# A minibinder against an Actinomycetes acyl-CoA thioester hydrolase

Target, the acyl-CoA thioester hydrolase: MGSRAGTGAIASATCTTRVEWVDTDASGHHHNTAVIRWVEECEARMFRDLGLLEHVAQAPRVRLEVNFRAPLHFGQEITTELRLERLGERSMSFSFRVWGGVRDEEPGGAPPRPAADGLLVTACVPPGATVAAPWPEHLRRTLLAAGGTPPAP

Starting binder, 88 residues: GDDLFVFADEDFDGYSRLSPEQLLEFYRQEFEDMAQFAREKIERGTLTPEMRRYLLREMRDFYKYFKKRGDEEMAARVAEVIKLLKAQ

The site centres on target strand V62–F68, which pairs with the binder's first strand. The binder loop that follows lies against target I36, P60 and R61. Binder helix 1 crosses target V62 toward R90 and S91, while helix 2 faces target R63 and R86.

All structures and outcomes here are computed, and none has been checked by experiment. Each variant is built on the incumbent, the best design so far, and compared with it. Residues belong to the binder unless labelled as the target's.

## The paired strand and the helical face

The first variant combines D2→A, F5→E and D33→K, and ranks far lower. It cannot be placed reliably on the target, so only the old contacts offer clues: D2 forms a salt bridge with target R69, F5 rests against target N32, and D33 pairs with target R90. Removing acids that face arginines, and putting lysine in place of one, plausibly costs attraction.

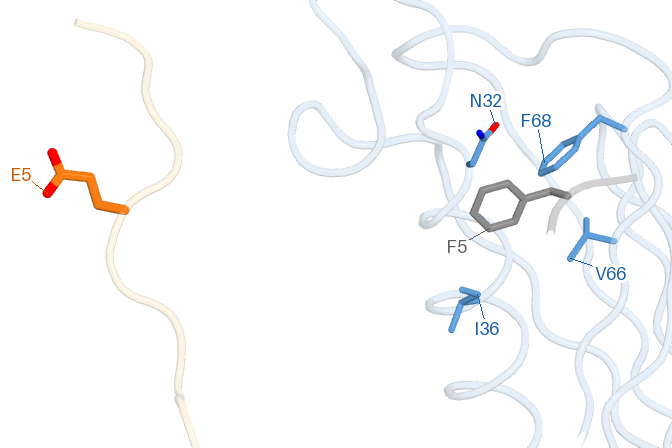
F5→E laid onto the earlier pose near target N32, V66 and F68, with the old side chain gray, the new one orange and target residues blue. Here and below, any dashes link polar atoms that lie close in one sampled model; only those that persist from model to model count as bonds in the text.

M34→H, in helix 1, comes out ahead in the prediction and becomes the incumbent. Methionine only grazes target M1 and R86, whereas histidine lies against target P153. Nearby, E30 trades its hydrogen bond to target S91 for a salt bridge with target R90, so the benefit may be partly indirect.

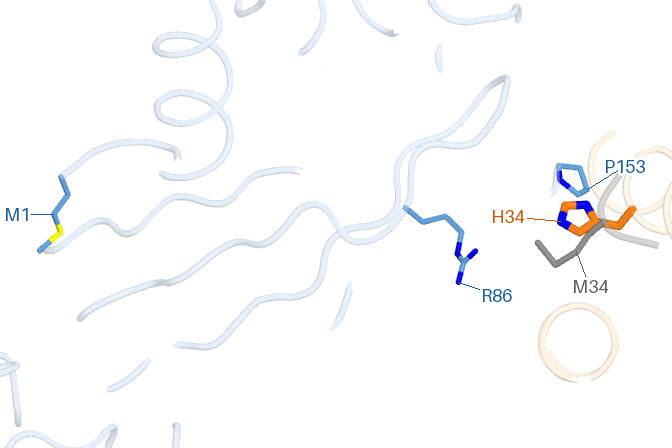
M34→H with target M1, R86 and P153.

With F5→W, F12→Y, R17→H and L23→F, predicted binding is much weaker. In the incumbent, F5 meets target F68, F12 covers target V62–L64, R17 touches target P60, and L23 sits on target V62. Larger side chains at 5, 12 and 23 could crowd these contacts, but no dependable pose emerges to show it.

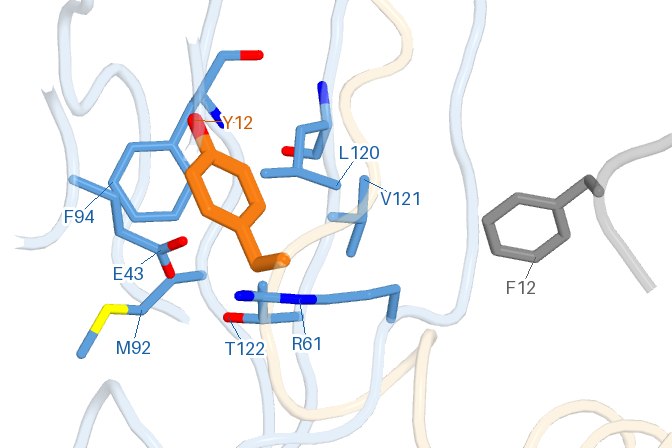
F12→Y laid onto the earlier pose, with target residues including R61, F94 and T122.

Q29→L, D33→E and D61→F together rank higher and are carried forward. The longer E33 bridges to target R86 instead of R90 and hydrogen-bonds to the backbone of target E89. In helix 2, F61 replaces a salt bridge to target R63 with packing against it, something aromatic rings do well with arginine. Position 29 stays marginal, though no substitution's share is isolated.

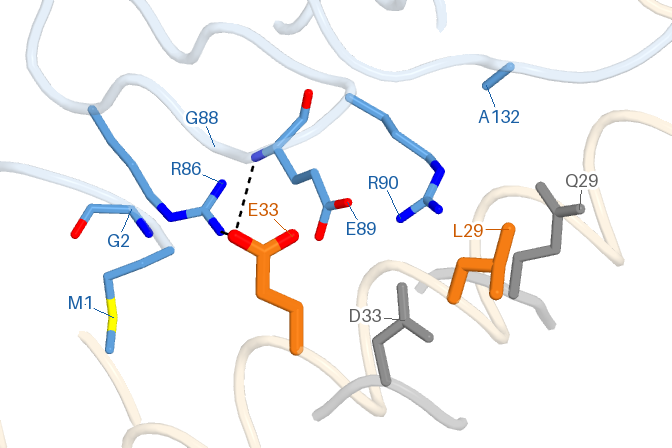
D33→E and Q29→L near target R86, E89 and R90.

## Around target R61, V62 and R63

Y27→D alone is predicted to be very harmful. The helix 1 tyrosine covers target V62 and hydrogen-bonds to its backbone; aspartate keeps no lasting contact. The binder shifts, and Y15 loses its contact with target I36 and its hydrogen bond to target E40. A short, charged side chain is probably a poor partner for this nonpolar spot.

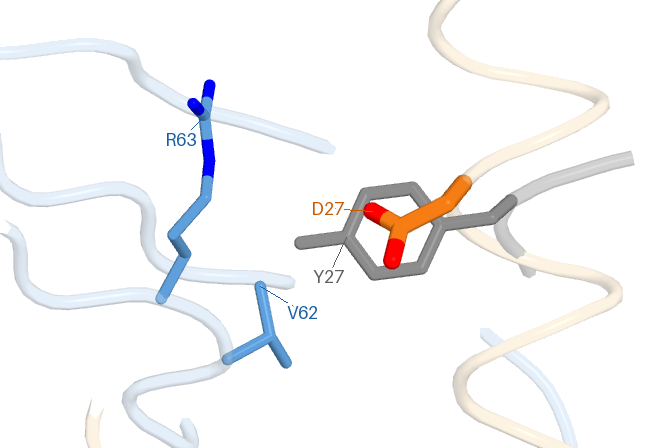
Y27→D beside target V62 and R63.

The variant carrying D3→E, F12→A, Y15→R and E58→N falls far behind in the prediction. Y15 lies against target I36, E40 and R61, while its replacement merely brings positive charge close to that arginine. N58 reduces a salt bridge with target R63 to a hydrogen bond. These look the likelier causes, since position 3 keeps its backbone pairing and F12 has no persistent contact in this incumbent.

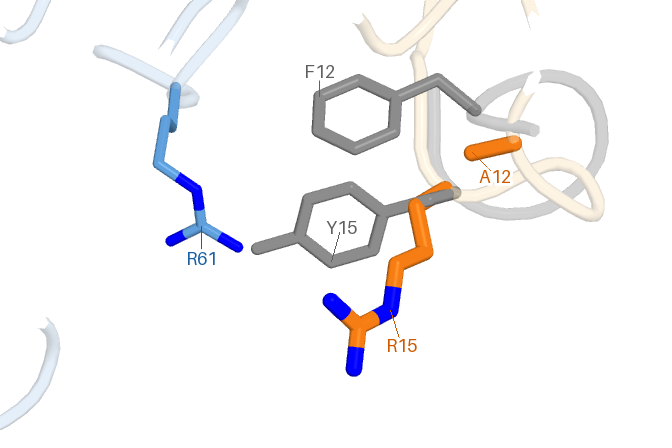
Y15→R and F12→A near target R61, with the old binder laid onto the new pose.

L23→Y, E30→G and F61→E prove far inferior by the score, and the placement becomes uncertain. Glycine cannot make E30's bonds to target R86 and S91, and it tends to loosen helices. The variant also adds bulk beside target V62 and removes the ring from target R63, so the cause is ambiguous.

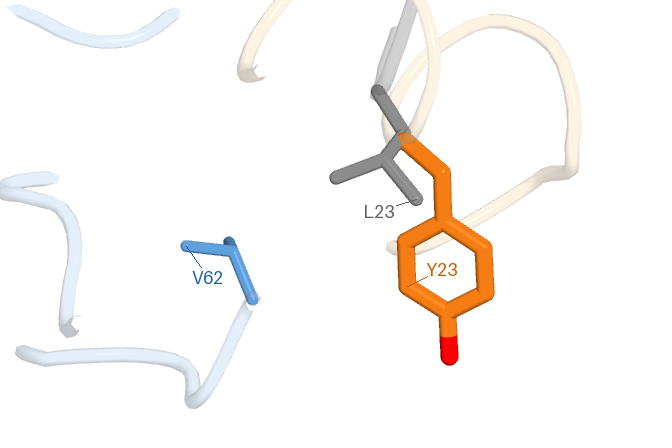
L23→Y laid onto the earlier pose beside target V62.

For F12→M, Y27→S and E33→P, predicted binding is again much weaker, with no trustworthy pose. Serine removes the ring over target V62. Proline gives up the salt bridge to target R86 and probably distorts helix 1.

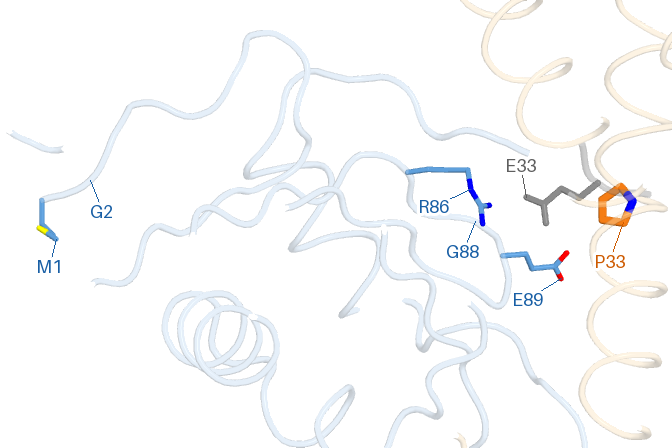
E33→P near target R86, G88 and E89.

## The strand, its loop and the neighbouring helix

F5→Q, F12→L, F37→E and K64→H come out ahead in the prediction, giving a new incumbent. L12 settles against target V62 and E37 forms a salt bridge with target R86, both where phenylalanine has no steady partner. Q5 keeps the contact with target F68, and position 64 stays off the interface. The new contacts plausibly explain the gain, matching nonpolar to nonpolar and acid to base.

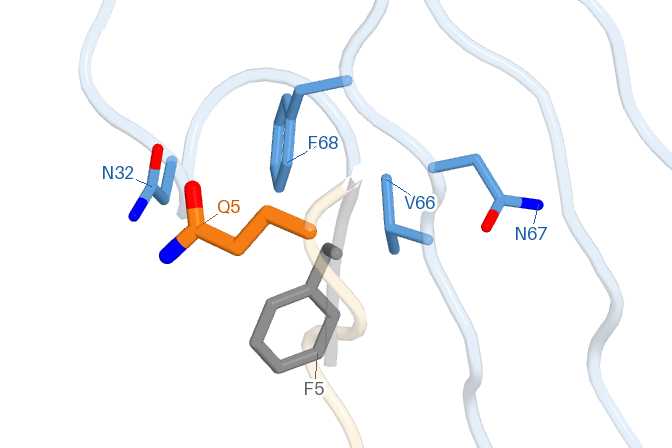
F5→Q with target N32, V66, N67 and F68.

F7→L leaves the ranking about level and is not adopted. Phenylalanine leans on target V66, while leucine leans on target L64 and pairs with its backbone. Either hydrophobic side chain seems to serve at this strand position.

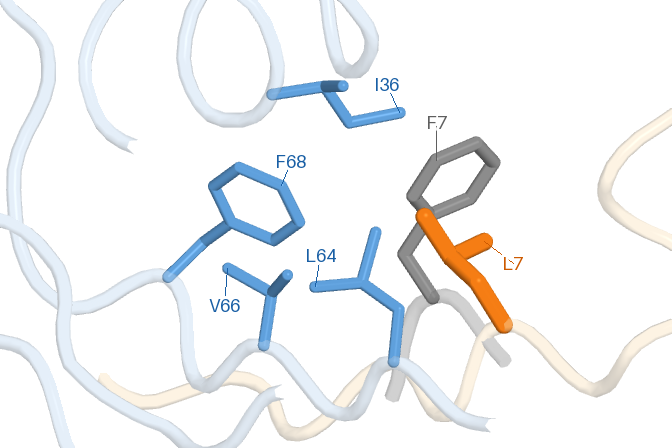
F7→L among target I36, L64, V66 and F68.

D3→N, D9→G and Y27→F are superior by the score, and all are kept. Backbone hydrogen bonds now join N3 to target F68, Q5 to target V66 and G9 to target V62, and D2 bridges to target R69. Glycine's flexibility may let the strand pairing extend into the loop. F27 loses the tyrosine's hydrogen bond but still covers target V62, which, given the aspartate and serine results, suggests that the ring matters more than the hydroxyl.

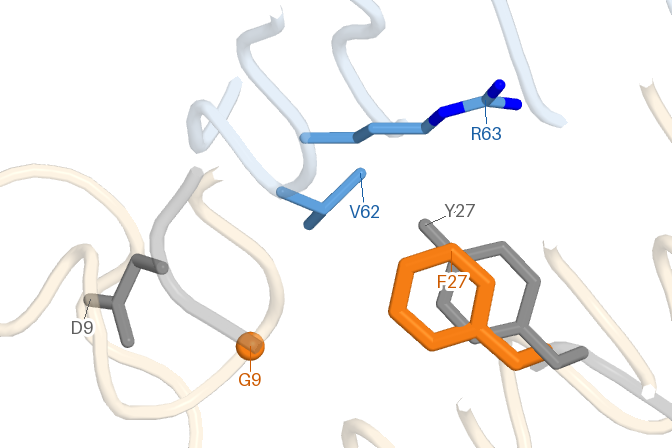
Y27→F and D9→G beside target V62 and R63.

## The helices and their polar partners

Q22→A is predicted to be harmless but brings no gain, so the incumbent stays. This helix 1 position loses its hydrogen bond to the backbone of target T130, while L18 moves from target P60 to V131. The bond may be worth little, or the repacking may compensate.

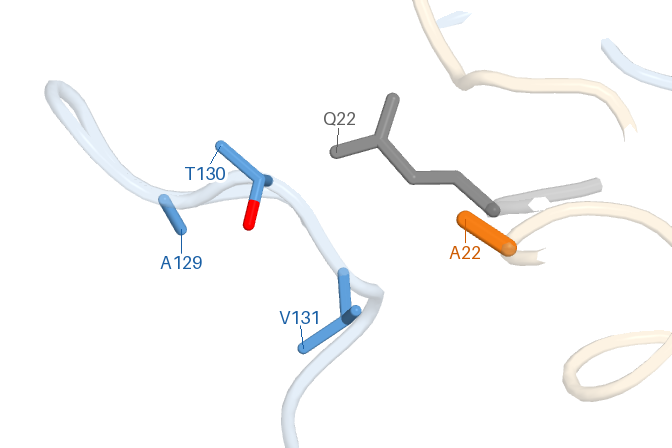
Q22→A near target A129, T130 and V131.

A8→D, E30→D and E58→D rank about the same as the incumbent and are set aside. Though shorter, D30 still hydrogen-bonds to target S91 and D58 still pairs with target R63. Position 8 only brushes the target either way.

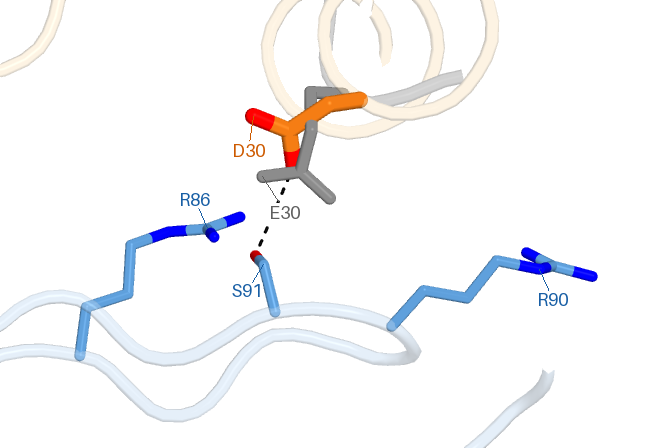
E30→D with target R86, R90 and S91.

Combining Q22→A with R52→Q and K86→E leaves predicted binding essentially unchanged, and the incumbent stands. The bond to target T130 goes again. Binder positions 52 and 86, in helices 2 and 3, have no lasting target contact before or after.

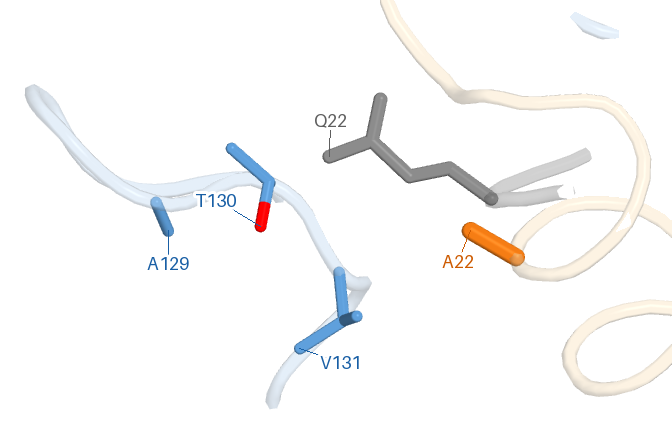
Q22→A in this combination, beside target A129, T130 and V131.

E30→D, Y54→A and E58→D come out roughly even in the prediction and are not retained. Both aspartates preserve the original partners, and D58 also reaches target R4. By now Y54 only skims target R86, which may be why its ring can go.

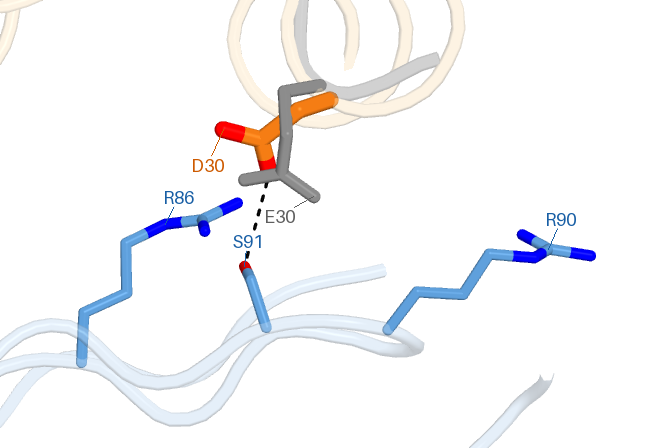
E30→D in this variant, near target R86, R90 and S91.

## The strand and loop along target R61–N67

With L4→V, Y15→S and Q22→A, the ranking hardly moves and the incumbent remains. V4 largely withdraws from target N67, S15 gives up target I36 and R61, and A22 touches target V131 instead of T130. L12 picks up target R61, but the contacts do not really explain the tolerance. Losing the Y15 ring is therefore an unconvincing explanation, by itself, for the earlier fall of the variant containing Y15→R.

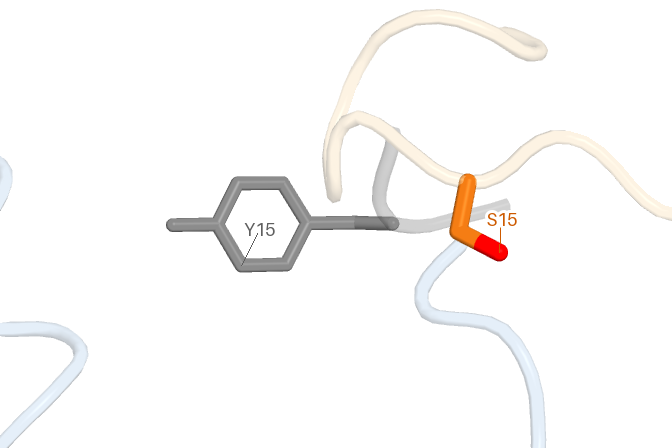
Y15→S with the old binder laid onto the new pose and no target residue near enough to draw.

F7→L, S16→F and E58→H rank lower. F16 spreads over target R61–R63 in place of serine's backbone hydrogen bond, while G9 loses its bond to target V62 and L12 loses target V62 and R63. H58 offers target R63 a hydrogen bond instead of a salt bridge. Since F7→L alone is neutral on an earlier incumbent, loop crowding or the lost charge seems more likely responsible.

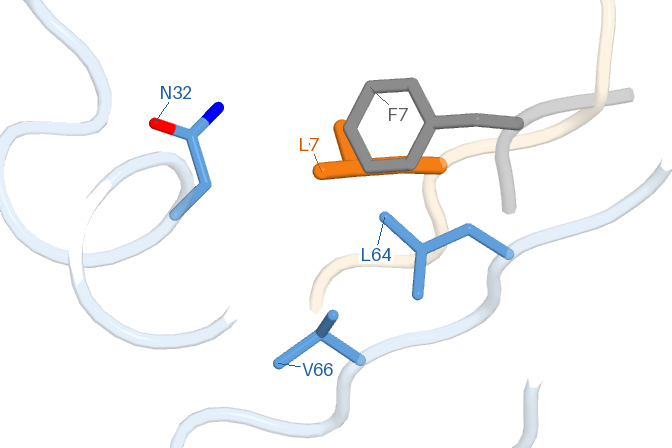
F7→L with target N32, L64 and V66.

A8→D on its own is predicted to be neutral and is not kept. Both residues make only glancing contact with target V62 and R63, and the acid forms no salt bridge despite the nearby arginine.

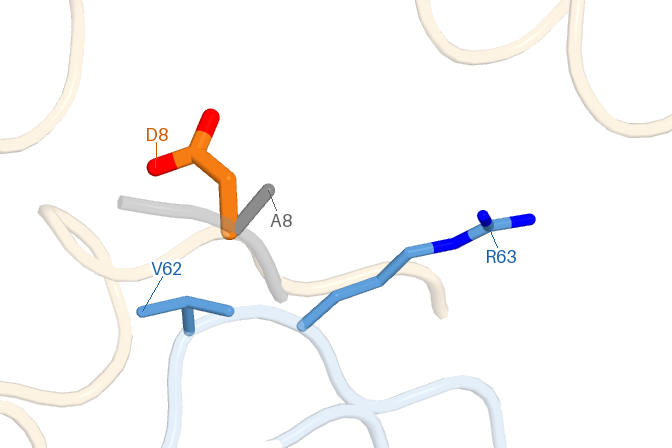
A8→D beside target V62 and R63.

## The whole interface

The best design carries D3→N, F5→Q, D9→G, F12→L, Y27→F, Q29→L, D33→E, M34→H, F37→E, D61→F and K64→H. It ranks far higher than the start, with a confidently predicted interface.

Final binder: GDNLQVFAGEDLDGYSRLSPEQLLEFFRLEFEEHAQEAREKIERGTLTPEMRRYLLREMRFFYHYFKKRGDEEMAARVAEVIKLLKAQ

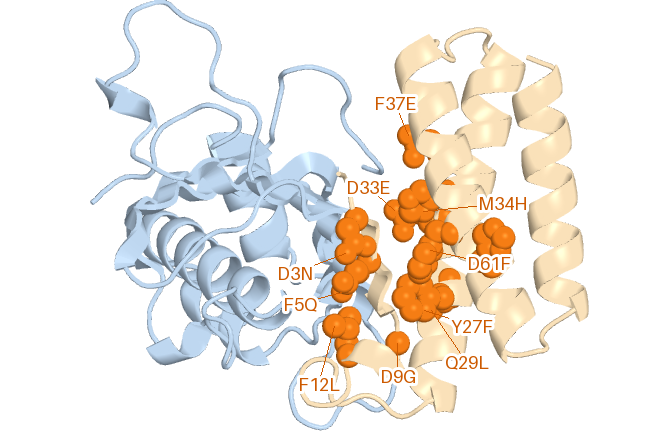
The final complex, with the target pale blue, the binder pale orange and side chains that differ from the start as orange spheres.

The predictions favor backbone pairing along target V62–F68, through binder positions 3, 5, 7 and a glycine at 9. They also favor nonpolar cover for target V62, supplied by L12, L23, F26 and F27. The evidence is most direct at 27, where both aromatic residues keep the contact and aspartate alone is very harmful in the prediction.

Around that core, the favored designs meet arginines with acids: D2 faces target R69, E33 and E37 face target R86, and glutamate or aspartate at 58 faces target R63. Either acid at 30 reaches target S91. F61 lies against target R63, and H34, predicted to help on its own, ends up against target R86. Positions 8, 22 and 54 tolerate the replacements tried, as does 7 with leucine.

Beyond keeping a ring at 27, the cautions come from combined substitutions and are less certain. The predictions argue against positive charge at 15 or 33, glycine at 30, proline at 33, added bulk at 16 or 23, and losing the acid at 58.